User: The target is a Clp R domain-containing protein from Mycolicibacterium.

Target sequence: MIAGAPIPEGDLSAARTAQALASLNKPAKQALSAAHSAAYRYGSDFLGSAHLLVGLLADPAHPVTAALDERDSGSLVVTQLYESRYGAQTRTPPRIIHLPYSIHARAIVINAACHARAQATSVRRVHLWWATTRATGSIAARLLAELGQLEFLRDQLLPVVGAPASPTAPS

Starting minibinder: MDEKAYKVFKELYEKSQKNNPLKREFGERIFKKYEKNGGKVSEKAVKFVEQIIKELKTMGRLGLIEAENSIDELLKESKN

In silico complex, binder last:
Amino acid sequence: MIAGAPIPEGDLSAARTAQALASLNKPAKQALSAAHSAAYRYGSDFLGSAHLLVGLLADPAHPVTAALDERDSGSLVVTQLYESRYGAQTRTPPRIIHLPYSIHARAIVINAACHARAQATSVRRVHLWWATTRATGSIAARLLAELGQLEFLRDQLLPVVGAPASPTAPS
Amino acid sequence: MDEKAYKVFKELYEKSQKNNPLKREFGERIFKKYEKNGGKVSEKAVKFVEQIIKELKTMGRLGLIEAENSIDELLKESKN
């Protein structure tokens, strides 16, 4: 079993998180928008790792999403598992307009930004996926592991589709 | 590290005792896990618990679940 994901070097400050978020390309920003929508639907006071996972799954054309769909582990399946473990969607109105990121969500975004910086690119959805699969202990990683997909994504798919200058990864 | 680690894990325990029952039980479980690990923890684990302390008052149920999962993994790494 791979050891738990490293905590990012430095802190998990709002400033560092904002810097990472500023580096997202447009498709990654859209994934974060979908993650916020998910958090609202679940009546959450914060954007957590599971909401980020749901946001990453929003685009069926993305290579990671398509691969999970082929493995019967796509957005609907992930959402159903999340709800069975952590509660169904709620009709309760949001109490706050701007949801703070949880510790794990901040770590994921910051680690994704570090990974993208090492590749000299903006932060893409594949970098967020890379960080999510390494966020050991997060609900997102646990959901993927329960579906039997965590190791496949981390060790097989992402090294290929996330490689620098990959022709299959426009975003 | 031994003395700093004890202070940090004890601080989490003490602050959790001033919170709702969910957070109190969380703090008690974490301190018991620290003691069961023989007080042997990595710098990564200490830094993570310091972050939890800063955010404890605003953490919800799912955040506490994630935090405990991560502590479990970090304590396993510390034994190696």

All structures and binding effects here are computed predictions, not laboratory measurements.

Would a binder with L22E and L62D be a stronger or a weaker candidate?

Model: Stronger, the predictions suggest. In the binder's fourth helix, Leu62 rests against the target's Tyr86 and Ile139. Asp62 keeps Ile139 and trades the Tyr86 contact for a hydrogen bond to the target's Tyr82, whose hydroxyl suits a carboxylate. Position 22, in helix 2, makes no lasting target contact either way. The new bond plausibly explains the gain, though neither substitution is tested alone. Both enter the parent sequence, the best design so far.

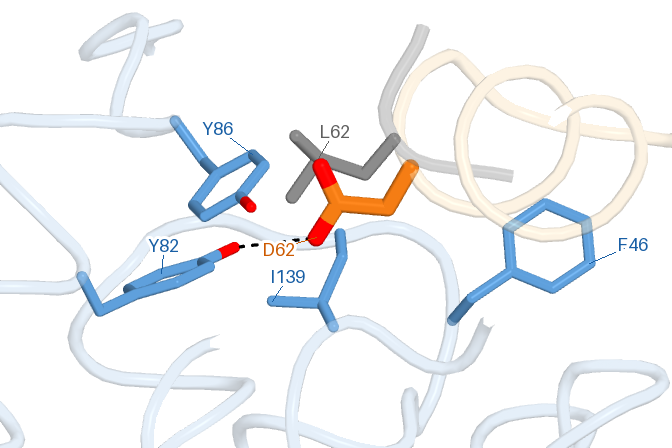
L62D near the target's Tyr82, Tyr86 and Ile139, with the old side chain gray, the new one orange and target residues blue. Here and below, any dashes link polar atoms that lie close in one sampled model; the description keeps to bonds found in a majority of the models.

User: Are K44R, K57P, T58K and G63E together predicted to strengthen or weaken binding?

Model: Predicted to strengthen it. Glu63 in helix 4 reaches the target's Phe46 and Ser102, where glycine has no side chain to offer. In helix 3, Arg44 newly grazes the target's Ala5, Ile7 and Glu9, Lys58 brushes Phe46 as threonine does, and position 57 stays out of contact. The binder's Gln51 loses the target's Leu12. The added reach may help, but the credit is shared, and all four carry forward.

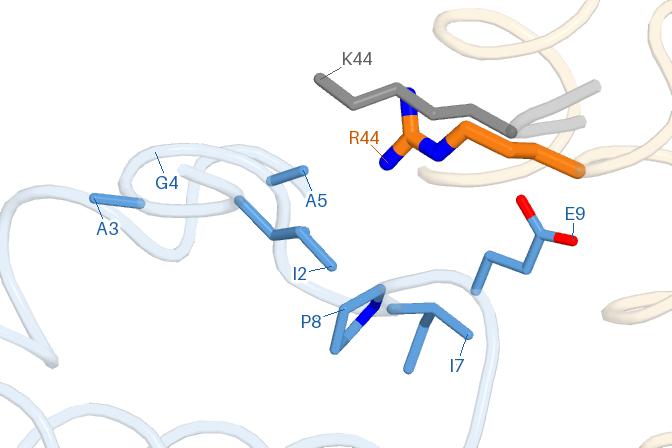
K44R beside the target's Ala5, Ile7 and Glu9.

User: How do F48W and E55Q affect the thermodynamic favourability of binding?

Model: It drops sharply in the model. In helix 3, Phe48 leans on the target's Ile7, and the larger Trp48 adds Leu12, Ile103, His104 and Ala107. Neutral Gln55 keeps the target's Ile103, gains Phe46 and bonds to the Tyr101 backbone, but forfeits Glu55's salt bridge to Arg106. Other helix 3 residues gain contacts, while the binder's Glu73 loses its bonds to the target's Thr136 and Arg142. The extra packing apparently cannot replace those polar links. The parent sequence stays.

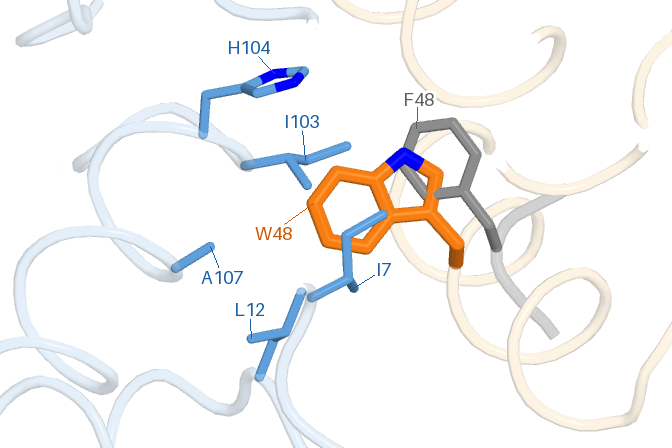
F48W among the target's Ile7, Leu12, Ile103, His104 and Ala107.

User: Do I52V and K76L improve binding?

Model: Yes, according to the prediction, though the contacts do not explain why. Val52 in helix 3 only skims the target's Ile103, as isoleucine does, and position 76 in helix 4 has no stable contact before or after. The binder's Glu63 even loses the target's Ser102. Both substitutions join the parent sequence.

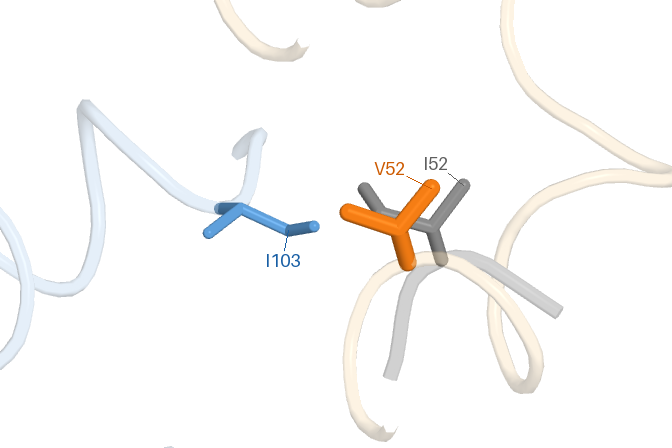
I52V next to the target's Ile103.

User: Would Q51E with K58T make a stronger or a weaker candidate?

Model: Much weaker, the model suggests. Gln51 lies against the target's Ile103, whereas Glu51 leaves it and only grazes Leu12. Position 58 now sits against the target's Phe46 with either lysine or threonine. That points tentatively to Glu51, since a charge is costly to bury beside hydrophobic side chains. Neither substitution is kept.

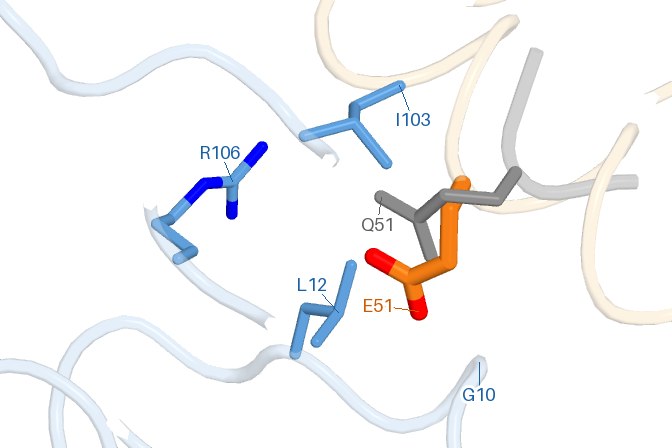
Q51E near the target's Leu12, Ile103 and Arg106.

User: Is the combination of F48Y, K58M, E66D and A67N predicted to strengthen or weaken binding?

Model: Predicted to weaken it greatly. The variant has no reliable placement on the target, so only the parent's contacts can guide an explanation. There, Glu66 in helix 4 hydrogen-bonds to the target's Ser49 and Ile139 backbone while nestling against His104, Ser138 and Ile139. Aspartate may be too short for that. Tyr48 adds a hydroxyl where Phe48 now meets the target's Ile7, Ile103 and His104. Met58 removes a charge by the target's Phe46, and Asn67 enlarges an alanine that skims His104. The parent sequence stands.

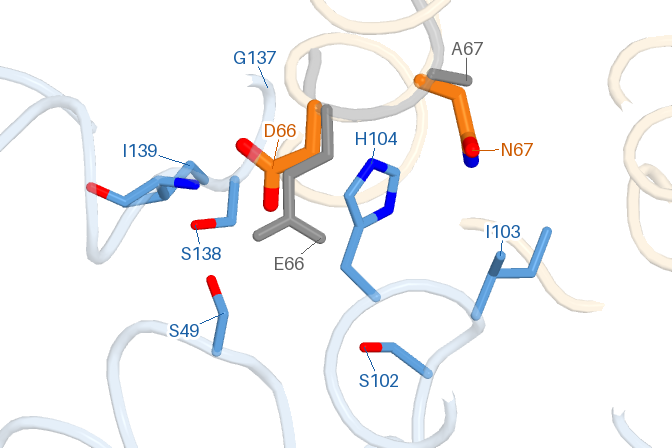
E66D and A67N, overlaid on the parent's pose, near the target's Ser49, His104 and Ile139.

User: What do D62Y and E66L do to the favourability of binding?

Model: Computed favourability falls steeply, and the binding position becomes uncertain. Leu66 cannot make glutamate's side-chain hydrogen bonds, and Tyr62 puts a bulky ring where a small carboxylate bonds to the target's Tyr82. Either could be responsible, and both are dropped.

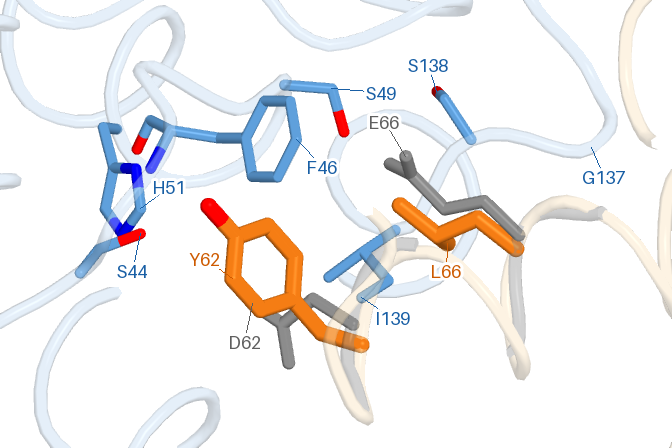
E66L and D62Y, overlaid on the parent's pose, near the target's Phe46, Ser49 and Ile139.

User: Does pairing R44M with V52I improve binding?

Model: No, predicted binding is far worse, with no dependable docking. In the parent, Arg44 just brushes the target's Ala5 and Val52 its Ile103, and earlier parents tolerate Ile52. Losing arginine's charge might matter, but such light contacts do not explain so large a fall. The parent sequence is unchanged.

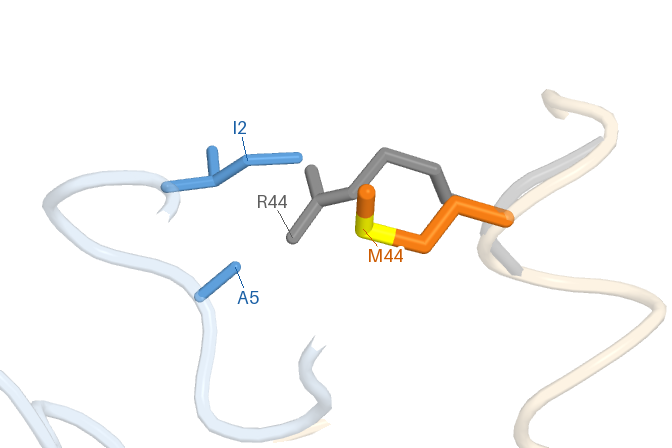
R44M, overlaid on the parent's pose, near the target's Ile2 and Ala5.

User: Would K58R plus E63R give a stronger or a weaker candidate?

Model: Far weaker, it seems, as the model cannot place it with confidence. The binder's Lys58 and Glu63 both lie against the target's Phe46. Arg58 preserves the charge, whereas Arg63 reverses it and adds bulk, perhaps unfavourably given the target's nearby Arg106. Neither is retained.

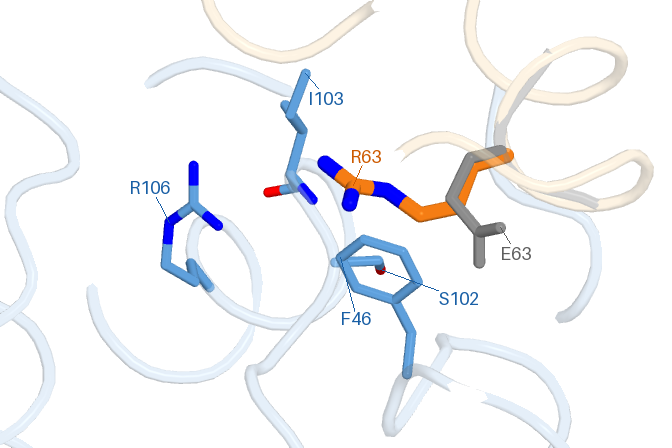
E63R, overlaid on the parent's pose, near the target's Phe46, Ser102 and Arg106.

User: Are K58D and E73F predicted to strengthen or weaken binding?

Model: Predicted to weaken it severely, leaving no trustworthy complex. Glu73 in helix 4 hydrogen-bonds to the target's Thr136 and Gly137 backbone and forms a salt bridge with Arg142. Phenylalanine can do none of this. Asp58 also shortens the side chain and reverses the charge beside the target's Phe46, so the blame may be shared. The parent sequence remains.

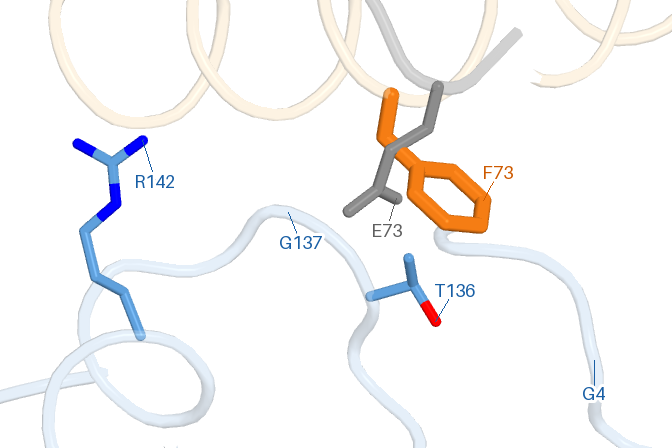
E73F beside the target's Thr136, Gly137 and Arg142.

User: How is favourability affected by Q51K, E55D, I65M and N69L?

Model: It is predicted to go down a long way, with no settled binding position. In helix 4, Asn69 hydrogen-bonds to the target's Gly137 backbone and Arg142, which leucine's side chain cannot do. Met65 replaces a branched isoleucine resting on the target's Tyr86. Lys51 brings charge to the target's Ile103, and the shorter Asp55 may struggle to reach Arg106. The effects cannot be separated, and none carries forward.

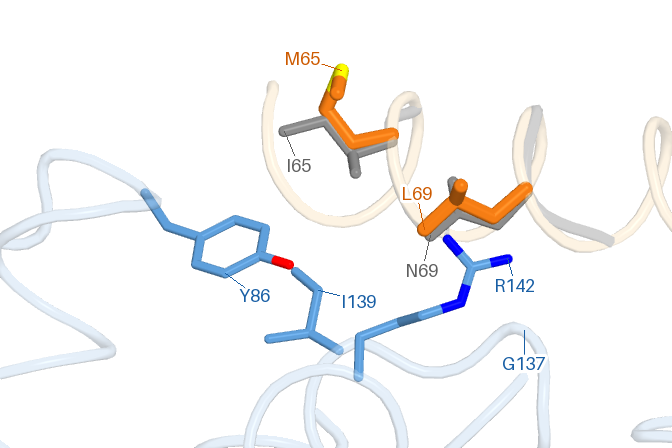
N69L and I65M, overlaid on the parent's pose, near the target's Tyr86, Gly137 and Arg142.

User: Do Q51L and E66L improve binding?

Model: No, modelled binding is much worse and the placement unreliable. Leucine at 51 looks chemically reasonable against the target's Ile103, so the likelier cause is Leu66 giving up the hydrogen bonds to the target's Ser49 and Ile139 backbone. The parent keeps Gln51 and Glu66.

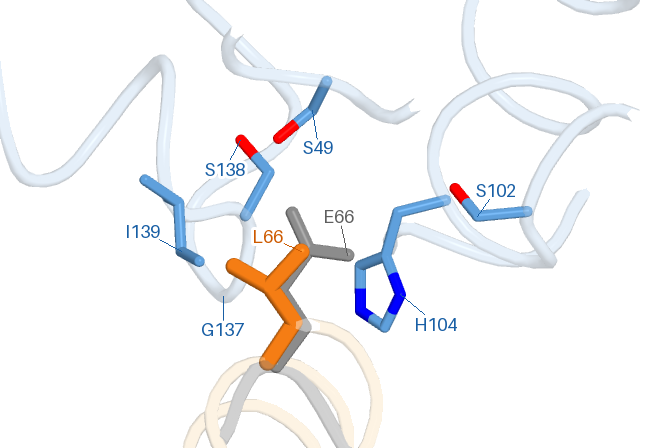
E66L, overlaid on the parent's pose, near the target's Ser49, His104 and Ile139.

User: Would a variant with F48H and E66T be a stronger or a weaker candidate?

Model: Considerably weaker in the prediction, which finds no convincing fit. Thr66 can hydrogen-bond but lacks glutamate's length and charge. His48 is smaller and more polar than phenylalanine, probably a poorer partner for the target's Ile7 and Ile103. Both are set aside.

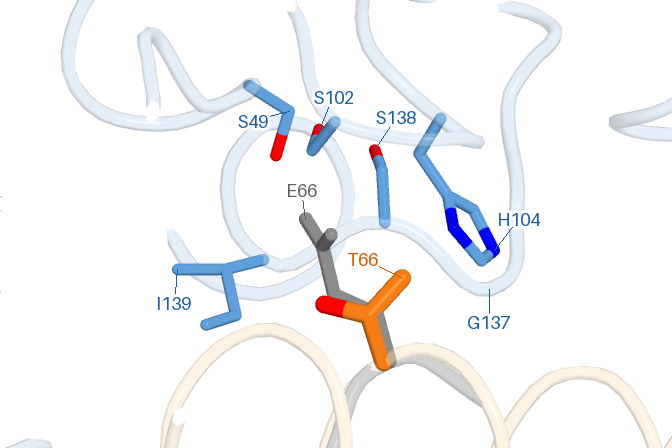
E66T, overlaid on the parent's pose, near the target's Ser49, His104 and Ser138.

User: Is the set R44D, K58W, D62F and S70N predicted to strengthen or weaken binding?

Model: Predicted to weaken it drastically, with the docking unresolved. Phe62 cannot keep aspartate's hydrogen bond to the target's Tyr82. In helix 4, Ser70 bonds to the target's His104, and the longer asparagine may not fit that geometry. Trp58 adds bulk by the target's Phe46, and Asp44 flips the charge near Ala5. Any could contribute, and the parent sequence holds.

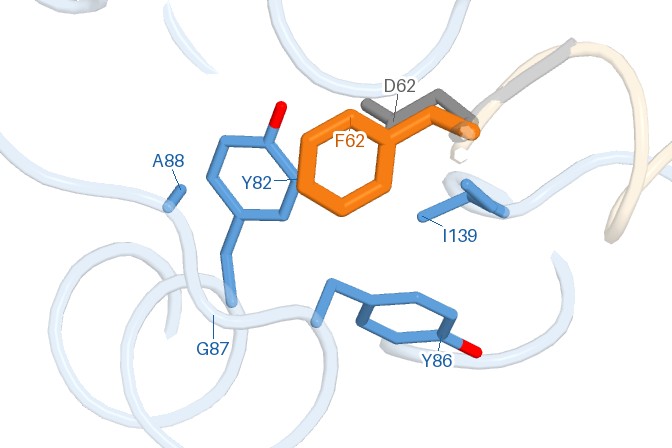
D62F, overlaid on the parent's pose, near the target's Tyr82, Tyr86 and Ile139.

User: How does favourability respond to D62L and E66R?

Model: It goes down heavily in the model, and no placement is secure. Leu62 gives up the bond to the target's Tyr82, but the starting design docks with that leucine. Suspicion therefore falls more on Arg66, a large, positive hydrogen-bond donor where the target's Ser49 and Ile139 backbone pair with an acceptor. Neither is adopted.

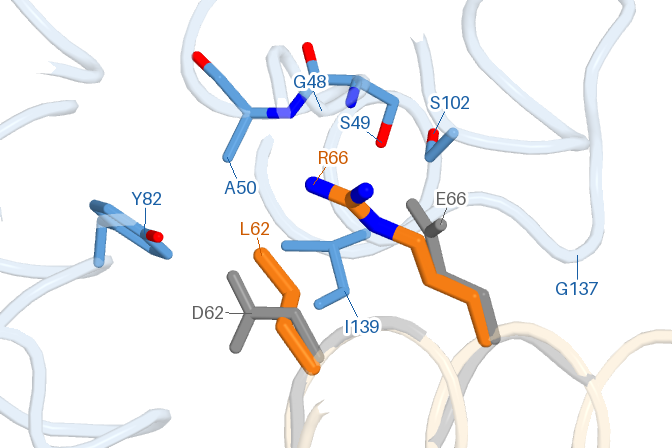
E66R and D62L, overlaid on the parent's pose, near the target's Ser49, Tyr82 and Ile139.

User: Do K58E, R61H, E66L and E73K improve binding?

Model: No, predicted binding is far poorer, without a credible bound arrangement. Leu66 again removes glutamate's hydrogen bonds, and Lys73 would be expected to repel the target's Arg142. Glu58 reverses the charge by the target's Phe46, while His61 in helix 4 replaces an arginine that only skims Tyr86 and Gly87. Losing Glu66 and Glu73 is the likeliest explanation, and the parent sequence stays.

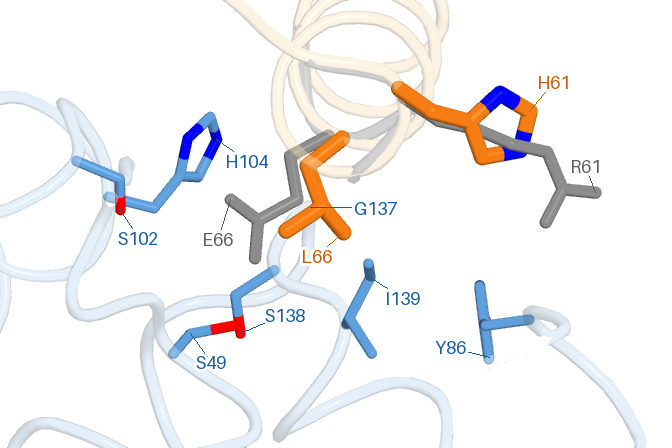
E66L and R61H, overlaid on the parent's pose, near the target's Ser49, Tyr86 and His104.

User: Which design comes out best, and what does this target want from a binder?

Model: The round 4 design, carrying L22E, K44R, I52V, K57P, T58K, L62D, G63E and K76L. Its interface is confidently modelled, and it is predicted to bind far better than the start.

Final sequence: MDEKAYKVFKELYEKSQKNNPEKREFGERIFKKYEKNGGKVSERAVKFVEQVIKELPKMGRDELIEAENSIDELLLESKN

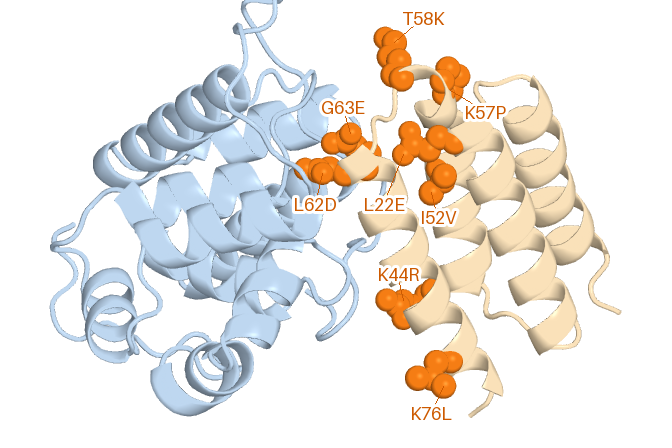
The whole final complex, with the target pale blue, the binder pale orange and side chains that differ from the start as orange spheres.

The predictions favour a largely polar, acidic face on the binder's helix 4. Glu66 supplies a long acceptor for the target's Ser49 and Ile139 backbone, and Asp62 a short one for Tyr82. Asn69 and Glu73 engage the target's Gly137 and Arg142, and the small Ser70 bonds to His104. Alongside them, hydrophobic Ile65 covers the target's Tyr86.

On helix 3, they favour a phenylalanine at 48 against the target's Ile7, Ile103 and His104, neutral Gln51 against Ile103, and acidic Glu55 paired with Arg106. The binder's long Lys58 and Glu63 side chains both rest on the target's Phe46.

They disfavour shortening Glu66 or making it hydrophobic or positive, placing aromatic rings at 62, charging position 51, and sacrificing salt bridges for extra packing. Because substitutions always come in groups, each preference is an inference, with Glu66 the most repeatedly supported.